# Fitting a minibinder to an ArsR family regulator

How does a small protein cover an oily surface with charged edges? On this bacterial ArsR family transcriptional regulator, the site combines aromatic and aliphatic side chains with arginines on one side and acidic residues on another. A binder has to accommodate both the shape and the charges.

Target sequence: MIKAVAISAFGALAHEHRLQVFRMLIRKGPGGISAGDIAHRLGVPPSSLSFHLGQLERAGLIKSWRDQRRIIYAADIDGTRRVLTFLTEDCCDGHPEICGGLIAGNKARKGTPQRN

Starting binder, 73 residues: DNEHYKTFAKIFAVLLEARLGGDLSELSKKELYKYFRKLGYKFWKAMFPDLPPLSPKELKKAFKEFYKYVKSQ

The binder meets the target mainly through its first two helices. Each round edits the baseline, the best design so far. All structures and effects on binding described here come from computation, not experiment.

## Round 1: Glu3 and Ala46

The binder receives lysine in place of Glu3 and glycine in place of Ala46. Glu3, in helix 1, has no steady partner, while Ala46, in helix 2, rests against the target's Phe10 and Phe86. Predicted affinity falls, and the pair is dropped. The complex cannot be modelled reliably, so no contacts explain the loss, and neither edit can be singled out.

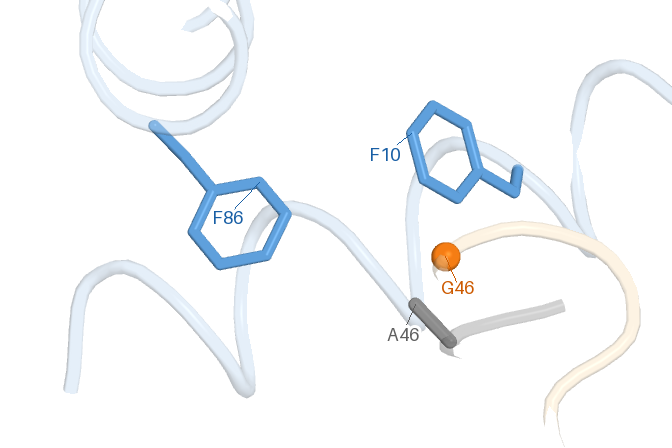
Glycine in place of Ala46 near Phe10 and Phe86, with the old side chain gray, the new one orange and the target's residues blue. These views use one predicted model apiece and draw its polar contacts as dashes; the discussion ignores those that don't recur across predictions.

## Round 2: Tyr5 and Arg19

Helix 1 takes leucine in place of both Tyr5 and Arg19. Tyr5 makes no lasting contact. Arg19 lies against the target's Leu84, Thr88, Cys99 and Leu102, with a backbone hydrogen bond to the last. The pair is predicted to strengthen binding and becomes the baseline. Leu5 stays off the interface, and the new Leu19 touches only the target's Leu84. Removing a charge from mostly nonpolar surroundings may help, though the edits are not separated.

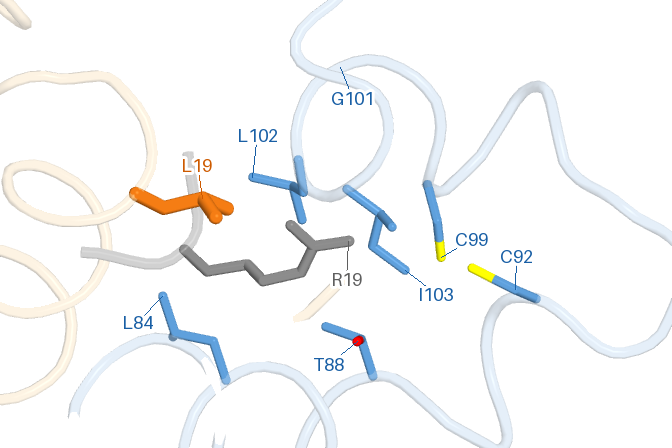
Leucine in place of Arg19, near the target's Leu84, Thr88, Cys99 and Leu102.

## Round 3: Leu15

This round puts histidine in place of Leu15, a helix 1 residue touching the target's Leu13 and Leu84. Predicted affinity falls sharply, and leucine stays. No trustworthy bound structure emerges, but a polar ring is plausibly a poor match for this greasy patch.

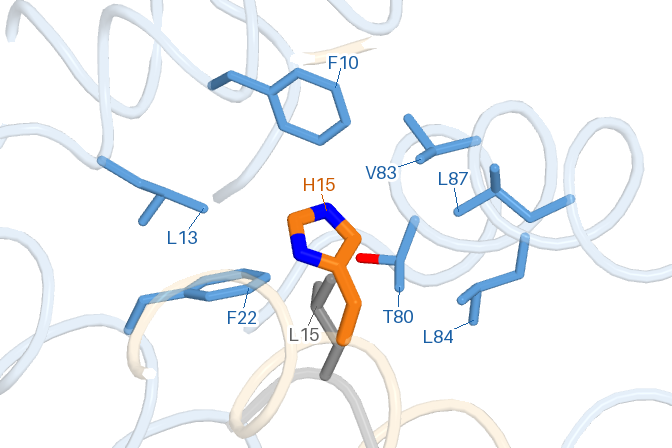
Histidine in place of Leu15, among the target's Phe10, Leu13, Val83 and Leu84.

## Round 4: Leu19

Next comes glutamate in place of the binder's Leu19, which leans on the target's Leu84. Predicted binding is essentially unchanged, so the baseline stands. Glutamate keeps that contact and reaches the target's Leu102 and Ile103, hydrogen bonding to their backbone. The binder's Ser72 gains a backbone hydrogen bond to the target's Arg23, while Leu15 loses Leu84. The new bonds may only repay the cost of partly burying a charge.

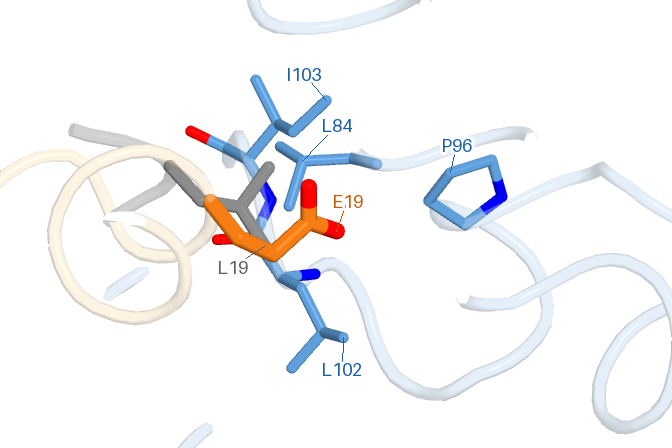
Glutamate in place of Leu19, beside the target's Leu84, Leu102 and Ile103.

## Round 5: Ala18 and Ala46

The edits are glutamine in place of Ala18 and of Ala46, which touch the target's Ile26 and Phe10, respectively. Together they are expected to reduce affinity, and neither is kept. Gln18 additionally reaches the target's Thr80 and Leu84, and Gln46 its Phe86. Extra contact need not help: either amide may be giving up water for a largely nonpolar neighbourhood.

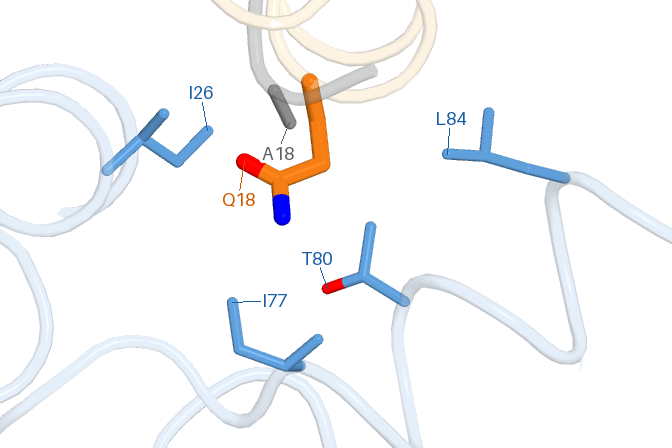
Glutamine in place of Ala18, near the target's Ile26, Thr80 and Leu84.

## Round 6: Lys42 and Tyr69

Here the binder has histidine in place of Lys42 and glutamine in place of Tyr69. Lys42, in helix 2, forms a salt bridge with the target's Asp90. Tyr69, in helix 3, lies against the target's Arg23 and makes a backbone hydrogen bond to it. Predicted affinity holds about level, and the baseline remains. His42 trades the bridge for contact with the target's Cys91, while Gln69 keeps only the hydrogen bond. Neither the bridge nor the tyrosine ring appears essential.

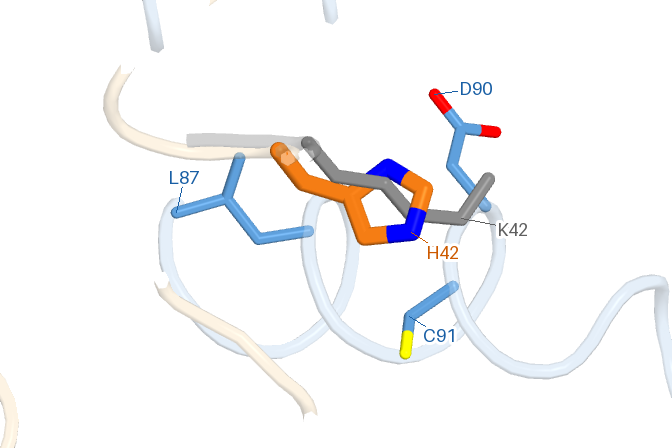
Histidine in place of Lys42, near the target's Leu87, Asp90 and Cys91.

## Round 7: Leu27

A binder loop receives serine in place of Leu27, which has no stable target partner. Predicted binding stays much the same, and the edit is set aside. Serine finds no partner either, which probably explains the indifference.

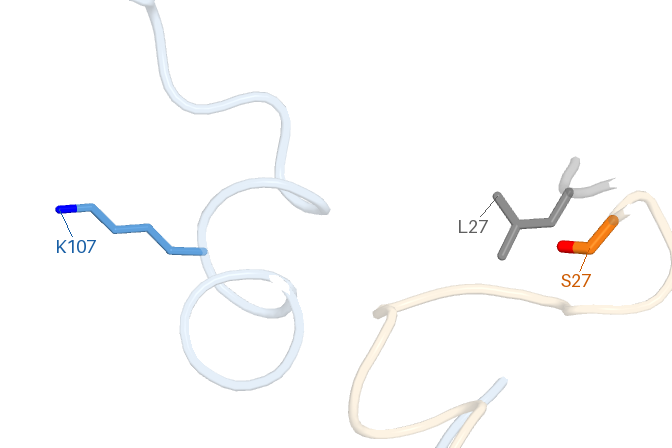
Serine in place of Leu27, shown with the target's Lys107.

## Round 8: Leu15

This edit is methionine in place of Leu15, the neighbour of the target's Leu13 and Leu84. Predicted affinity hardly moves, so leucine is retained. Methionine preserves both contacts and adds the target's Val83. Taken with the histidine result, this suggests a position that wants a nonpolar chain but allows some variety in shape.

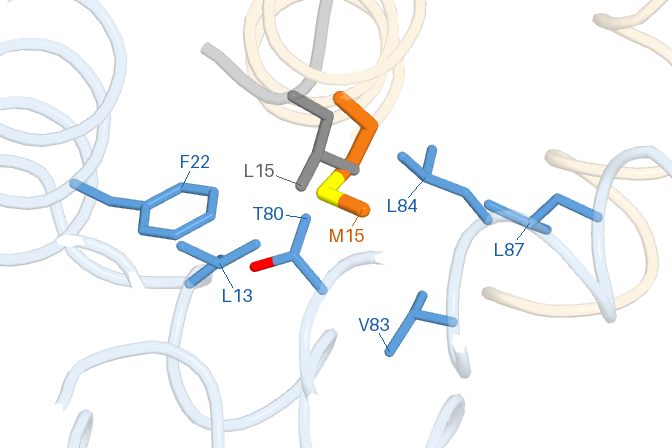
Methionine in place of Leu15, among the target's Leu13, Val83 and Leu84.

## Round 9: Tyr35

Helix 2 takes leucine in place of Tyr35, which lacks a steady contact in the baseline. No real change in affinity is predicted, and tyrosine stays. Leu35 meets the target's Ile103, but the binder's Leu15 loses the target's Leu84, so gain and loss may cancel.

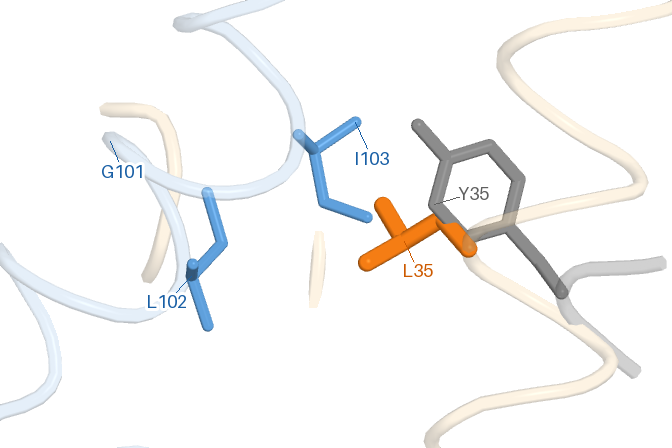
Leucine in place of Tyr35, near the target's Gly101, Leu102 and Ile103.

## Round 10: Gly21

The binder gets glutamine in place of Gly21, a loop residue with no regular partner. Predicted binding is about the same, leaving the baseline intact. Gln21 only grazes the target's Ala104, and the binder's Gln73 settles against the target's Arg23. These peripheral contacts seem to add little.

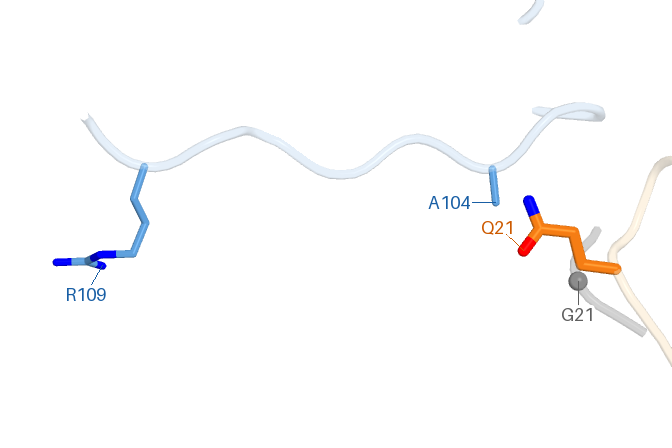
Glutamine in place of Gly21, near the target's Ala104 and Arg109.

## Round 11: Phe43

This round tries leucine in place of Phe43, a helix 2 residue now resting on the target's Leu87. Predicted affinity rises sharply, and the edit enters the baseline. Leu43 contacts the target's Phe10 instead. The binder's Gln73 gains contact and a hydrogen bond with the target's Arg23, while Leu15 loses the target's Leu13. The smaller side chain may let the helices seat better, though the contacts alone do not explain so large a gain.

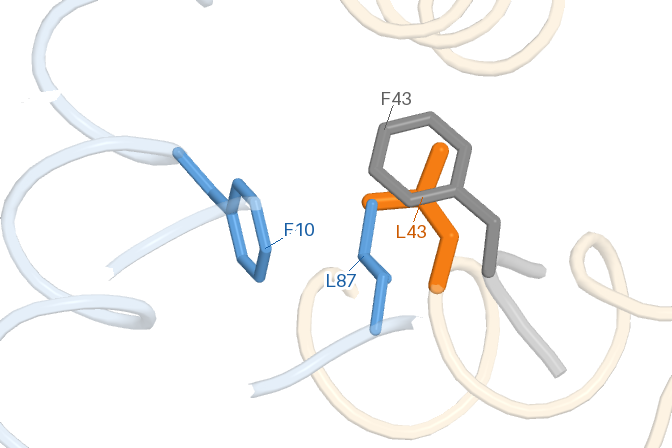
Leucine in place of Phe43, with the target's Phe10 and Leu87.

## Round 12: Ala46

The binder takes glycine in place of Ala46, which sits against the target's Phe10 and Phe86. The edit is expected to enhance affinity and is carried forward. Gly46 only brushes those rings and the target's Ile7, and the binder's Leu39 loses the target's Cys91. Glycine usually destabilizes a helix, but here removing a methyl group may relieve crowding. The loss in round 1 could therefore reflect the accompanying lysine or the different baseline.

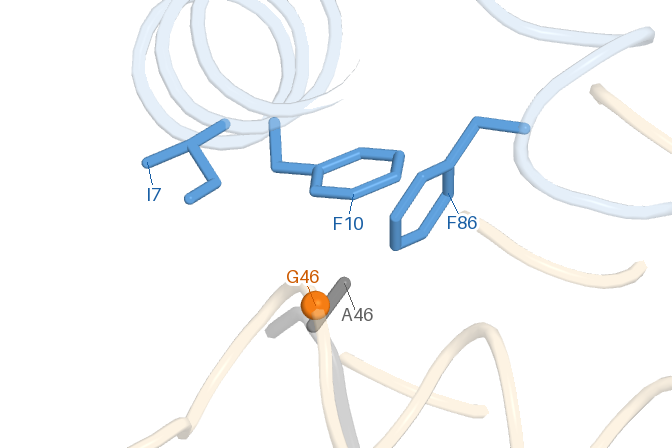
Glycine in place of Ala46, facing the target's Ile7, Phe10 and Phe86.

## Round 13: Glu17

Helix 1 receives tyrosine in place of Glu17, which forms salt bridges with the target's Arg23 and Arg27. Predicted binding is greatly reduced, and glutamate stays. Tyr17 lies against Arg23, but the bridges are gone. Nearby, the binder's Leu15 gains the target's Leu13 and Leu87, while Val14 loses Arg23 and Leu39 loses Leu87. Losing the charge pairing is the likely cause.

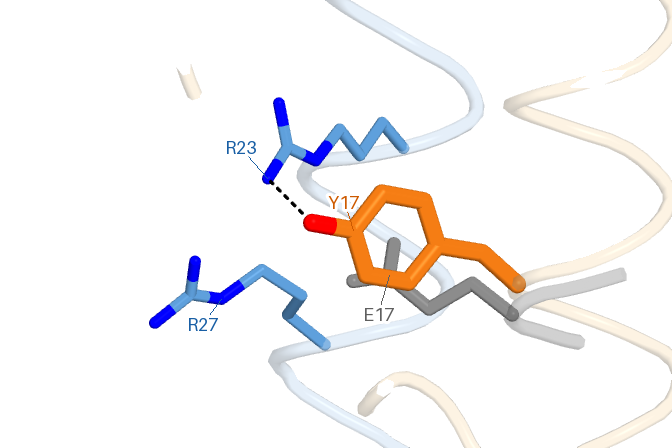
Tyrosine in place of Glu17, beside the target's Arg23 and Arg27.

## Round 14: Gly46

Now the binder carries phenylalanine in place of Gly46, which skims the target's Ile7, Phe10 and Phe86. Predicted affinity falls steeply, so glycine is retained. Phe46 contacts the target's Lys3, Phe10 and Phe86, but the whole binder shifts. Despite new contacts elsewhere, its Leu15, Lys38 and Leu39 lose the target's Val83, Cys91 and Thr88, respectively. The ring probably needs more room than this spot offers.

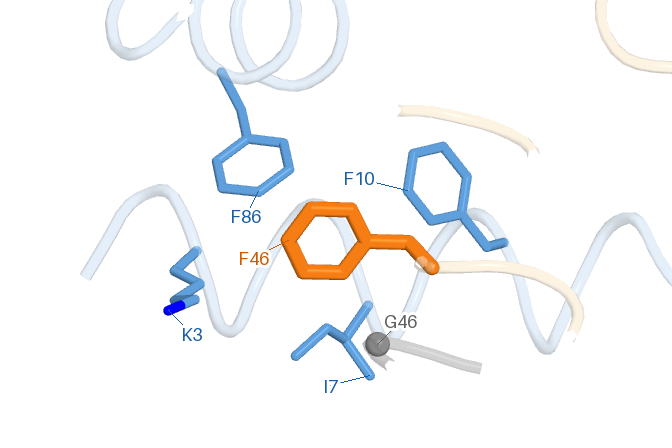
Phenylalanine in place of Gly46, near the target's Lys3, Ile7, Phe10 and Phe86.

## Round 15: Val14 and Glu17

The edits are asparagine in place of Val14 and leucine in place of Glu17. Val14 nestles against the target's Leu19, Phe22 and Arg23, and Glu17 pairs with its Arg23 and Arg27. The combination is predicted to weaken binding severely and is discarded. No dependable complex results. Lost salt bridges, a polar group in a mostly nonpolar niche, or both could be responsible.

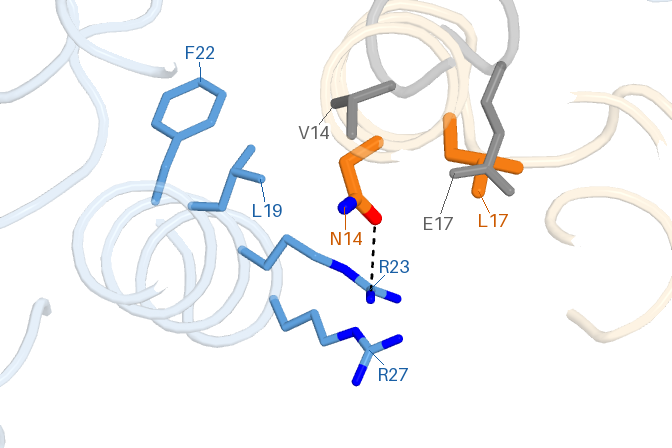
Asparagine in place of Val14 and leucine in place of Glu17, near the target's Leu19, Phe22, Arg23 and Arg27.

## Round 16: Glu17

This edit puts threonine in place of Glu17, the partner of the target's Arg23 and Arg27. Predicted affinity falls a long way, and the baseline stands. Thr17 makes no sustained contact, although the binder's Lys10 picks up the target's Leu19. A short, neutral polar group apparently cannot replace the carboxylate.

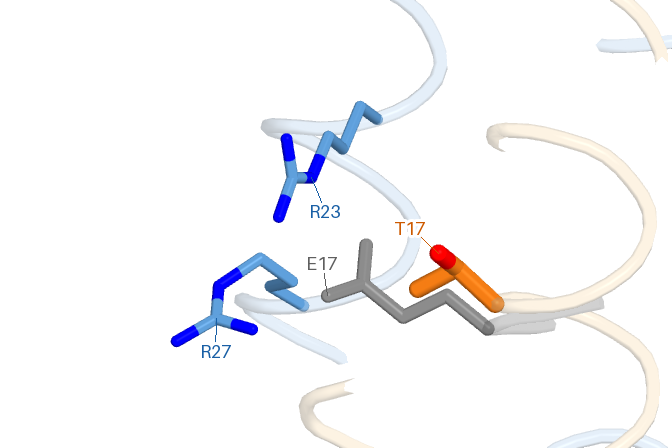
Threonine in place of Glu17, with the target's Arg23 and Arg27.

## Round 17: Glu17

The binder receives arginine in place of Glu17, opposite its salt-bridge partners, the target's Arg23 and Arg27. This is expected to reduce affinity greatly, and glutamate remains. The bound arrangement is too uncertain to read, but repulsion between like charges is a reasonable inference.

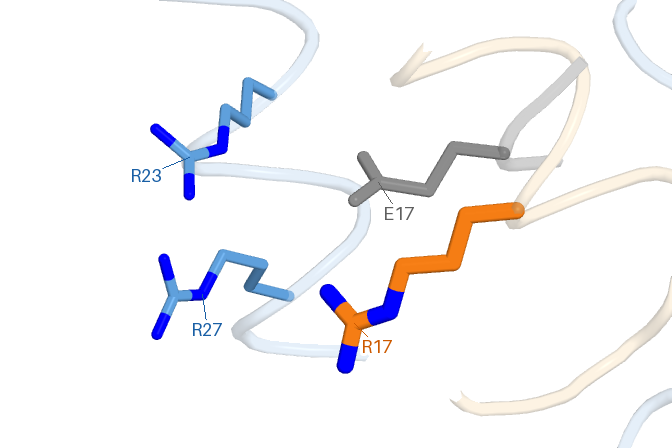
Arginine in place of Glu17, with the target's Arg23 and Arg27.

## What this target wants

The best design is the baseline from round 12, with leucine at positions 5, 19 and 43 and glycine at 46. Its interface is modelled with confidence, and its predicted binding is far stronger than the starting binder's.

Final sequence: DNEHLKTFAKIFAVLLEALLGGDLSELSKKELYKYFRKLGYKLWKGMFPDLPPLSPKELKKAFKEFYKYVKSQ

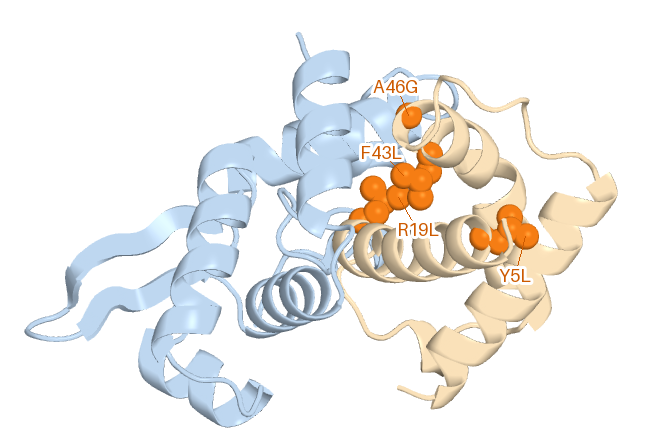
The final complex, with the target pale blue, the binder pale orange and the side chains that differ from the start as orange spheres.

The predictions favor a nonpolar core on helix 1. The binder's Ile11, Val14 and Ala18 cover the target's surface from Leu13 to Ile26, and position 15, facing Phe10 and Val83, takes leucine or methionine. Position 19 accepts leucine or glutamate. On helix 2, they favor modest size against the target's Phe10, with leucine at 43 and glycine at 46 alongside the binder's Met47.

Among the charges, the clearest predicted need is glutamate at 17, opposite the target's Arg23 and Arg27. The binder's Lys42 pairs with the target's Glu89 and Asp90 but appears more replaceable, and the edits tried at 21, 27 and 35 make little difference. The predictions argue against histidine at 15, bulky rings at 43 or 46, and any neutral or positive replacement tried for Glu17.